# Nanobody variants against bacterial L-rhamnose mutarotase

Target, bacterial L-rhamnose mutarotase: MKQAFVMQLKPGCEAQYRQRHDEIWPDLVVLLKDYGIADYHIYLQPQTLQLFAHCSVPDNFDGAALKQEAVMQRWWHSMSPLMATLPGSHEPLSIPLQPMFCLE

Starting nanobody, numbered sequentially along the chain: QVQLVESGGGPVEAGGSLRLSCAASGRTSSIQIMAWFRQAPGKEREFLSVLVWGGGSTSIADSVKGRFTMSRDPAKITVYLQMNGLKPEDTAVYYCAAIRYPDLDIDLITDEYDDWGQGTQVTVSS

Structure prediction before any mutation:
């Protein structure tokens, strides 16, 4: 199953956001792969600072359980100063994108 | 154009529970974020909870965490606010609000929402 979503980077945080992902925690990589996340790509629109992401997840993907994982929560806490989050949370504000076309 | 209608308010004794509903109608496919606010007489409007429609992610204000829970019925474009352990301080008009095409730099705690319901009164007696 393919998912796509958009997030918002804060002004001046472009280099730090990239650096943090270049140095992504090995424990987080293991966690995401254990949940079946694959082909995970994040792109920046540099004028608006929107972050466009897409990935593949299995049909039985348990996103709610992933959100509760301690490693996921610590990662979000570390990233939250760089981006827009839900109020009272470190979870990034993520808006799912509607699929409009697929060329197979 | 989206219309939001709250229901489920009313009088309740302290320690009691209520479940508020907010039903959306009109161009509901454009709704991406829904939220609950409240306003007591003479006070500023207070953010309570927000839900991102597509994924069902929610957040709840610290002042009501543990007592209030936001949820949805995706089949009806309806959100709920479950309120437990009600106190006289929870007496307010409760509002549902929606954002249809958010700029992602929006402050979800403020009242910059596109659409607002008319509110439902909750009165908690001691």
């Amino acid at each position: 199953m393919k998912q796509a979503f958009v997030m918002q980077l804060k002004p001046g945080c472009e280099a730090q956001y990239r650096q943090r992902h270049d140095e992504i925690w090995p424990d987080l990589v293991v966690l995401l792969k254990d949940y079946g996340i694959a082909d995970y790509h994040i792109y920046l629109q540099p004028q608006t600072l929107q972050l466009f992401a897409h990935c593949s997840v299995p049909d039985n993907f348990d996103g709610a359980a992933l959100k509760q994982e301690a490693v996921m929560q610590r990662w979000w806490h570390s990233m939250s100063p760089l981006m827009a989050t839900l109020p009272g949370s470190h979870e990034p504000l993520s808006i799912p994108l509607q699929p409009m076309f697929c060329l197979e | 154009q989206v219309q939001l209608v709250e229901s489920g308010g009313g009088p309740v004794e302290a320690g009691g529970s209520l479940r508020l509903s907010c039903a959306a109608s009109g161009r509901t496919s454009s709704i991406q974020i829904m939220a609950w606010f409240r306003q007591a007489p003479g006070k500023e409007r207070e953010f309570l909870s927000v839900l991102v429609w597509g994924g069902g992610s929610t957040s709840i204000a610290d002042s009501v965490k543990g007592r209030f829970t936001m949820s949805r019925d995706p089949a009806k474009i309806t959100v709920y606010l479950q309120m437990n352990g009600l106190k006289p301080e929870d007496t307010a008009v409760y509002y549902c609000a929606a954002i249809r095409y958010p700029d992602l730099d929006i402050d979800l705690i403020t009242d910059e929402y596109d659409d607002w319901g008319q509110g439902t009164q909750v009165t908690v007696s001691s």

Nothing here has been measured: all structures and effects on binding are computed predictions.

## V50Y, G55Y and S59I

All three replacements are in the nanobody's CDR2. V50 rests against target P87 and G55 grazes target P96, while S59 contacts target L86 and P87 and hydrogen-bonds to the P87 backbone. The variant ranks far worse than the starting design and has no reliable pose. Two bulky rings and a lost hydroxyl give several possible causes, which cannot be separated here.

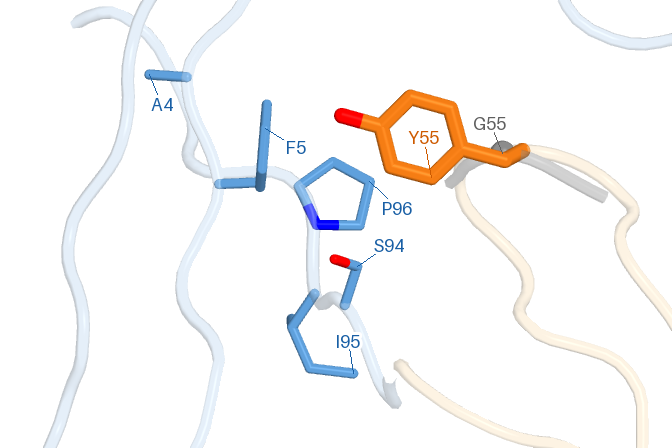
G55Y overlaid on the earlier design's pose near target S94, I95 and P96, with the old side chain gray, the new one orange and target residues blue. Dashes in these pictures mark polar contacts in a single prediction; the text counts only contacts that most of the models share.

## V52A and S57T

In CDR2, V52 lightly brushes target L86 and L93 through P96, and S57 hydrogen-bonds to target K67 and E91. The predicted effect is negative, and the binding geometry becomes uncertain. Threonine keeps a hydroxyl, but its methyl group may turn it away from its partners. Alanine could also leave a gap.

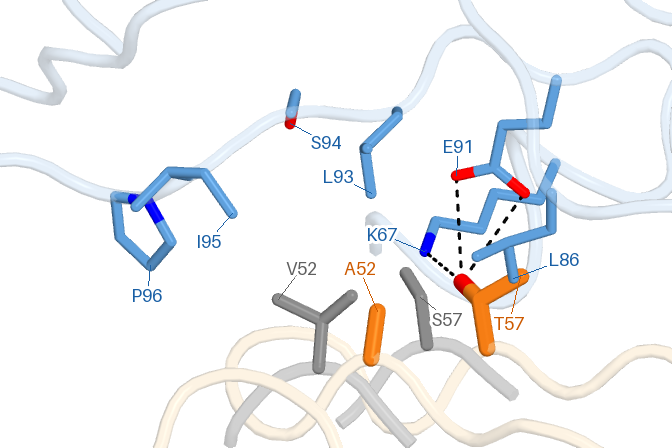
S57T and V52A with target K67, L86, E91 and L93 through P96.

## Q32M and L108T

Q32 in CDR1 only skims target I95 and P96, whereas L108 in CDR3 lies against target P87 and L93. This pair is predicted to bind more weakly, with no dependable placement. A short, polar threonine probably covers that nonpolar patch less well than leucine, though the methionine may contribute.

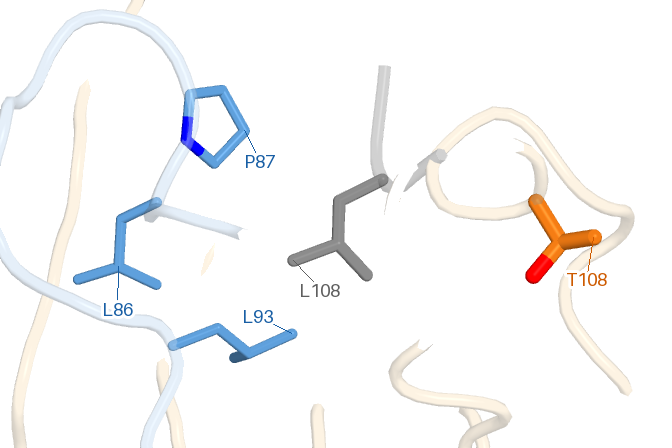
L108T superimposed on the earlier pose, beside target L86, P87 and L93.

## S59I

Here the only replacement is at S59, the serine that contacts target L86 and bonds to the backbone of target P87. The modelled interface deteriorates sharply, leaving no trustworthy pose. Isoleucine cannot make a side-chain hydrogen bond, and it puts a branched hydrocarbon close to the target loop. This replacement alone could account for the first variant's result, so the two tyrosines remain unjudged.

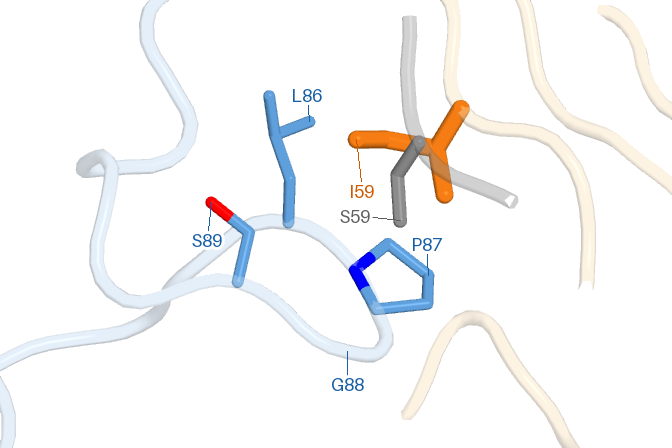
S59I next to target L86, P87, G88 and S89.

## G55R, S59T and L108Y

G55 sits at the edge of target P96, S59 bonds to the target P87 backbone, and L108 covers target P87 and L93. Replacing all three is predicted to destabilize the complex severely, and no clear pose emerges. Threonine preserves the hydroxyl at 59, so that group does not guarantee a fit. Every new side chain is larger, making crowding plausible.

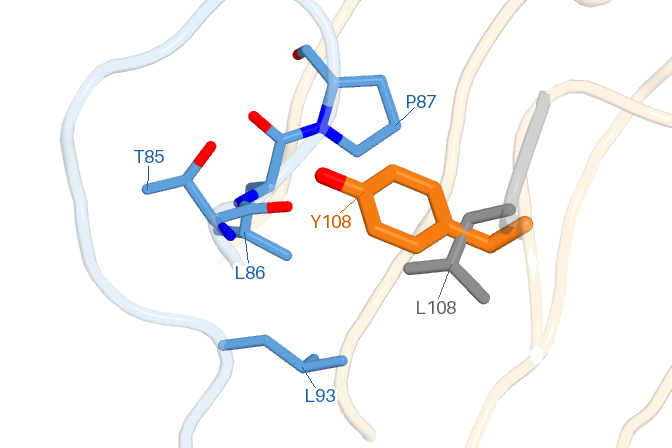
L108Y mapped onto the earlier pose, with target T85, L86, P87 and L93.

## S59N and D105Y

This variant changes the P87-bonding S59 together with CDR3 residue D105, which has just a glancing contact with target Q8. It ranks worse, and its placement is unresolved. Asparagine can donate a hydrogen bond, but its longer reach may not suit a spot that serine fits. The tyrosine's share is unknown.

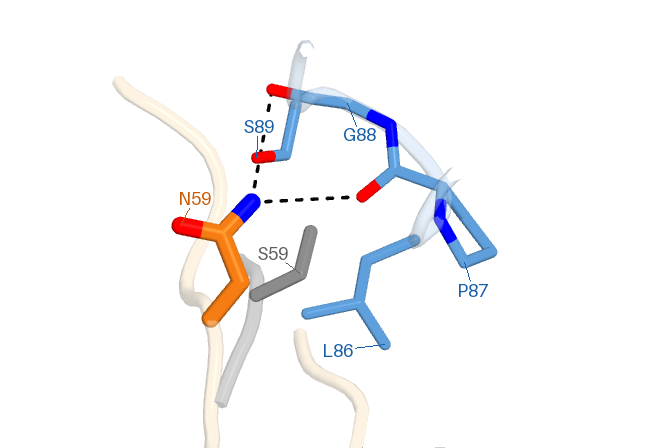
S59N alongside the target loop from L86 to S89.

## G55N

G55 has no side chain and makes only marginal contact with target P96. With asparagine there, the nanobody is predicted to bind more tightly. N55 hydrogen-bonds to the backbone of target S94 and settles against P96.

The amide apparently reaches an exposed backbone group that glycine leaves unused. Asparagine also tolerates many of the turn conformations that glycine adopts, which may help preserve the loop. This variant becomes the current lead.

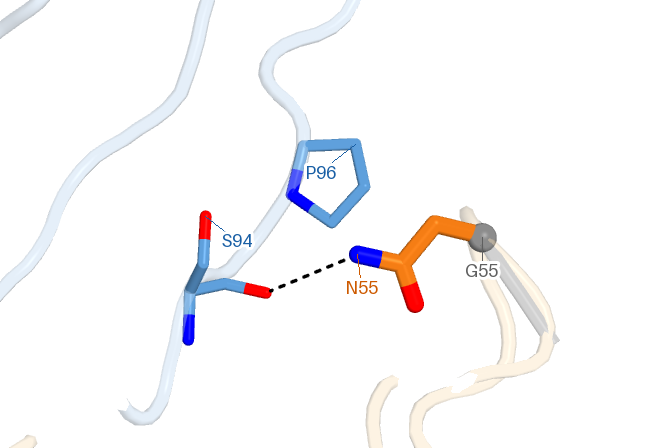
G55N with target S94 and P96.

## V52L, S57L and L108I

In the current lead, V52 is loosely in touch with target L86 and L93 through P96, S57 bonds to target K67 and E91, and L108 meets target P87 and L93. The predicted effect is strongly negative, with no convincing pose. Leucine at 57 cannot hydrogen-bond to either charged partner, a likely cost, although both other replacements also alter the shape of the surface.

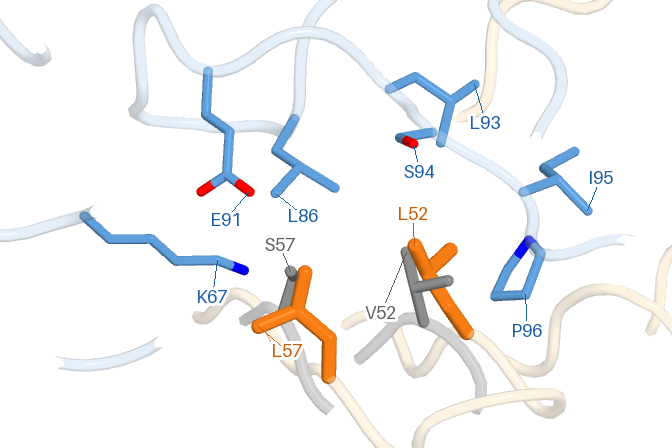
V52L and S57L among target K67, L86, E91 and L93 through P96.

## I33E and L104N

I33 in CDR1 leans on target I95, and L104 in CDR3 spans target V6, M7, Q8 and I95. The variant is predicted to bind much more weakly and cannot be placed reliably. Both replacements put polar groups where hydrocarbon meets a largely nonpolar surface. Burying them would probably mean shedding water with little compensation.

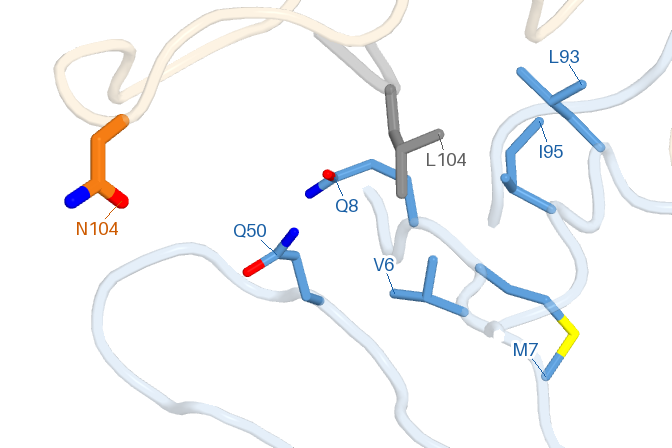
L104N on the earlier design's pose, near target V6, M7, Q8, Q50, L93 and I95.

## V52W and L104I

V52 makes light contacts around target I95, while L104 nestles between that residue and the target's V6 to Q8 strand. The modelled interface deteriorates badly, and the pose is uncertain. Both positions stay hydrophobic, which points to shape: tryptophan may be too large, and isoleucine branches closer to the backbone than leucine does. Either could be responsible.

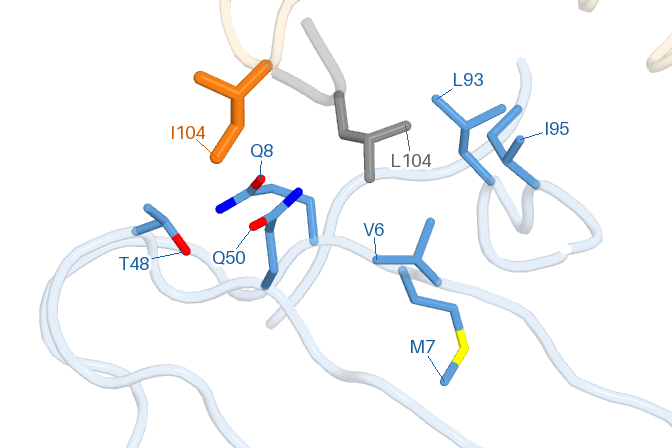
L104I overlaid on the earlier pose, with target V6 through Q8, Q50, L93 and I95.

## S59T and L108W

S59 supplies the hydrogen bond to the target P87 backbone, and L108 contacts that same proline along with target L93. This combination ranks far below the current lead and lacks a credible pose. Adding bulk at two positions that meet one proline may keep the target loop from seating.

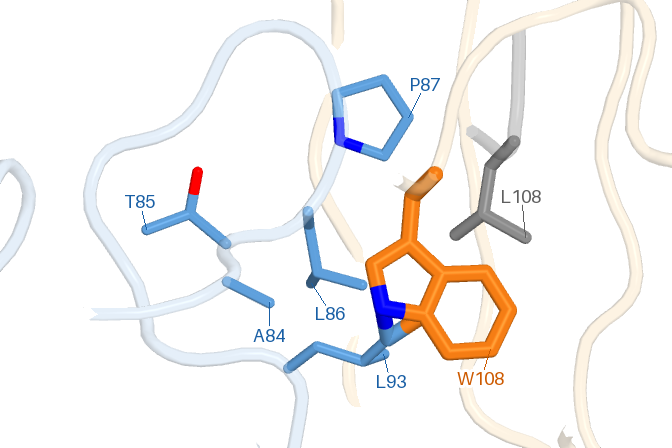
L108W beside target A84 through P87 and L93.

## S57H

S57 uses its small hydroxyl to bond with both K67 and E91 of the target. Histidine in its place is predicted to destabilize the complex. H57 keeps a hydrogen bond to E91 but loses the one to K67. A hydroxyl can donate and accept at a single atom, and the larger ring seems unable to serve both partners in this geometry.

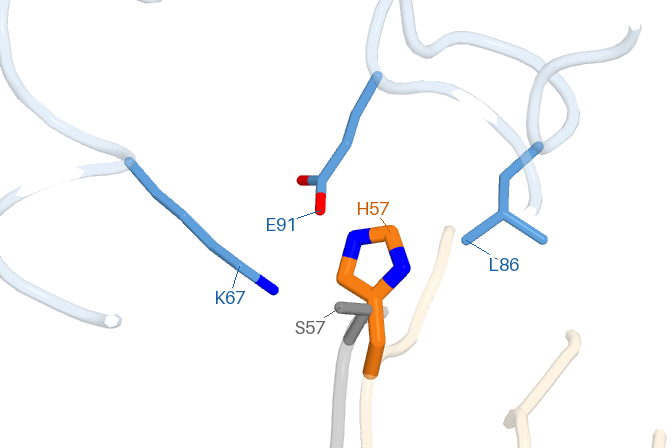
S57H with target K67, L86 and E91.

## L104R and I109R

These CDR3 replacements remove L104 from target V6, M7, Q8 and I95, and I109 from target P87. The variant is predicted to bind more weakly. R104 turns up at another spot, bonding to the backbone of target Q47 and contacting T48 and L49, while R109 stays on P87.

Nanobody Q32 and I33 pick up contacts with target I95 and L93, respectively, but the N55 bond to target S94 and the S57 bond to target E91 disappear. The nanobody seems to shift, gaining less than it gives up.

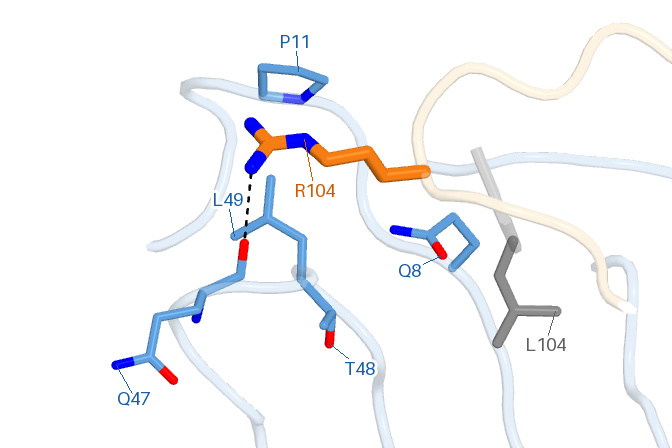
L104R with the old binder laid onto the new pose, near target Q8, P11, Q47, T48 and L49.

## T58S and P102L

T58 in CDR2 just reaches target L86. P102 in CDR3 touches target I95 in the starting design but has no consistent contact in the current lead. With both replaced, the modelled interface improves. L102 now lies against I95, while S58 remains peripheral.

Elsewhere, nanobody V52 closes onto target I95, and framework K65 bonds to the target G88 backbone. Nanobody I33 loses I95, and L104 loses target M7. Leucine's longer nonpolar reach is an appealing explanation, but neither replacement is tested alone. Both join N55 in the current lead.

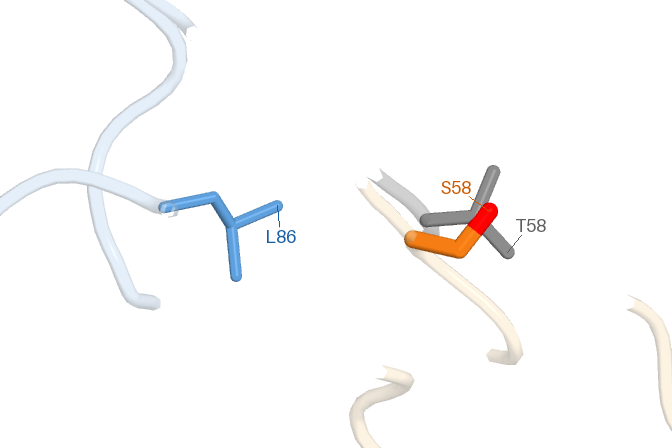
T58S next to target L86.

## G54I and S59M

CDR2 residue G54 is at the fringe of target P96, and S59 touches target L86 while bonding to the P87 backbone. The predicted effect is heavily negative, with no well-defined pose. Methionine is flexible but still lacks serine's hydroxyl and takes more room. Isoleucine may additionally strain a glycine-rich turn.

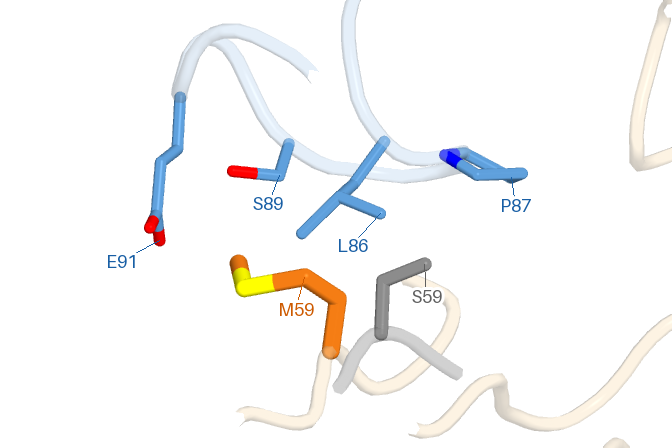
S59M with target L86, P87, S89 and E91.

## N55K and L104V

N55 bonds to the target S94 backbone and rests on P96. In the current lead, L104 contacts target V6, Q8, Q50 and I95. This variant ranks much worse, and its orientation on the target is unclear. Lysine may overshoot the backbone group that asparagine reaches, while valine may be too short to span the leucine's site.

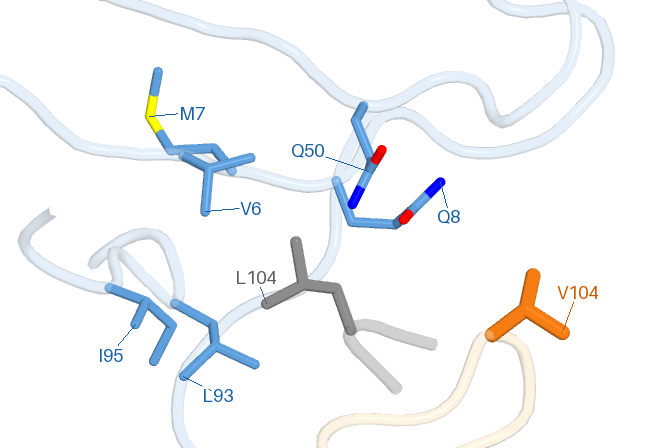
L104V superimposed on the earlier pose, among target V6 through Q8, Q50, L93 and I95.

## N55T and L108W

The residues replaced are N55, with its target S94 bond and P96 contact, and L108, which covers target P87 and L93. The pair is predicted to bind far more weakly. T55 retains P96 but loses the hydrogen bond. W108 keeps the leucine's partners, adds target L86 and bonds to the target T85 backbone.

Meanwhile, nanobody V52 and L104 both lose target I95. The large ring may lever the nanobody away from that residue, or the missing bond at 55 may loosen it. Extra contacts at one position can accompany a poorer overall fit.

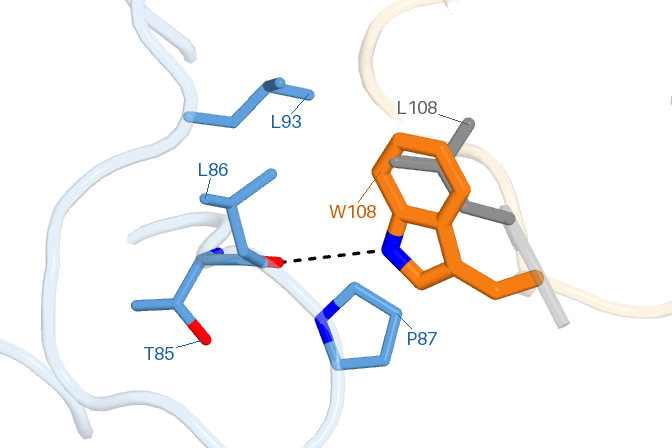
L108W against target T85, L86, P87 and L93.

## I106T, I109V and T110S

Of these CDR3 residues, only I109 has a persistent target contact, with P87. The three replacements together are predicted to stabilize the complex. V109 still meets P87, and T106 and S110 make no lasting contact. Nanobody L104, however, regains target M7 and adds L93.

Smaller side chains may let CDR3 settle more closely, but the contacts do not show which replacement matters. All three are carried into the current lead.

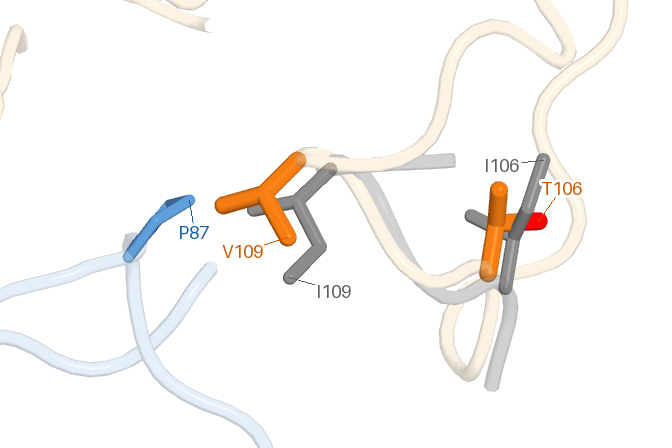
I109V and I106T, shown with target P87.

## V50I, N55V and S59L

V50 contacts target P87, while N55 and S59 bond to the backbones of target S94 and P87, respectively. The modelled interface deteriorates greatly, and no reliable pose remains. Valine and leucine cannot form either side-chain hydrogen bond, which probably outweighs any added nonpolar contact. The effect of V50I cannot be separated out.

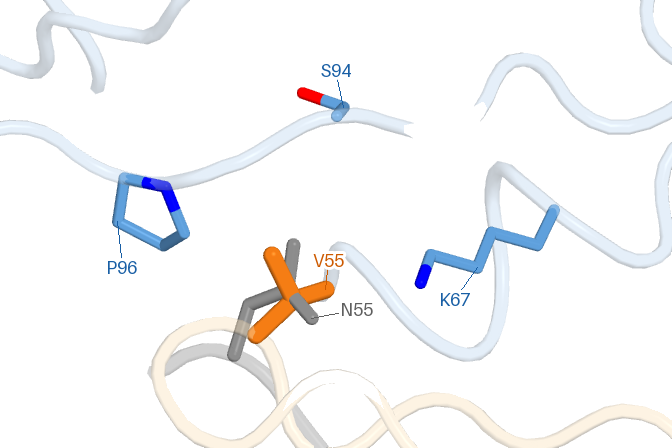
N55V placed on the earlier pose, near target K67, S94 and P96.

## The resulting design

The best design overall carries G55N, T58S, P102L, I106T, I109V and T110S. It ranks far better than the starting nanobody, although confidence in its predicted interface is only moderate.

Final sequence: QVQLVESGGGPVEAGGSLRLSCAASGRTSSIQIMAWFRQAPGKEREFLSVLVWGNGSSSIADSVKGRFTMSRDPAKITVYLQMNGLKPEDTAVYYCAAIRYLDLDTDLVSDEYDDWGQGTQVTVSS

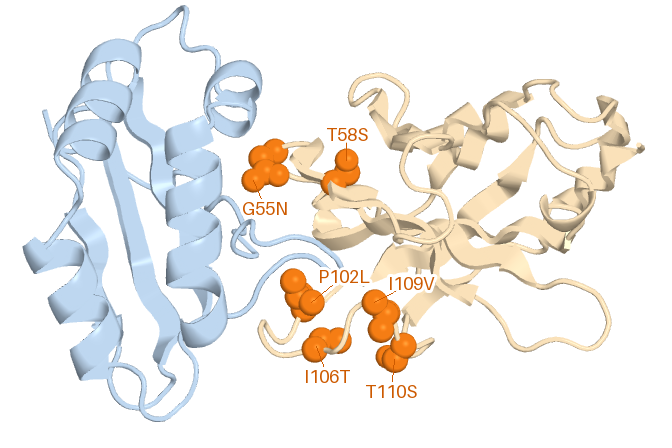
The whole final complex, with the target pale blue, the nanobody pale orange and side chains that differ from the start as orange spheres.

## What this target wants from a binder

The predictions favor close nonpolar packing in two areas. Target P87 is covered by nanobody F47, V50, L108 and V109, with L108 also reaching target L93. Target I95 is met by nanobody V52, L102 and L104, and L104 extends to target V6, M7, Q8 and L93. Medium-sized aliphatic side chains appear to suit most of these positions. Every variant replacing L104 or L108 ranks worse, though each carries other replacements too.

Around that packing, the predictions favor compact polar residues: N55 for the target S94 backbone, S57 for target K67 and E91, and S59 for the target P87 backbone. Framework K65 adds a bond to the target G88 backbone. Single replacements give the clearest support for asparagine over glycine at 55, serine over histidine at 57, and serine over isoleucine at 59.

The modelled results argue against enlarging either serine or trading these hydrogen bonds for hydrophobic bulk. With less certainty, they also discourage polar or charged residues at 104 and large aromatics at 52 or 108.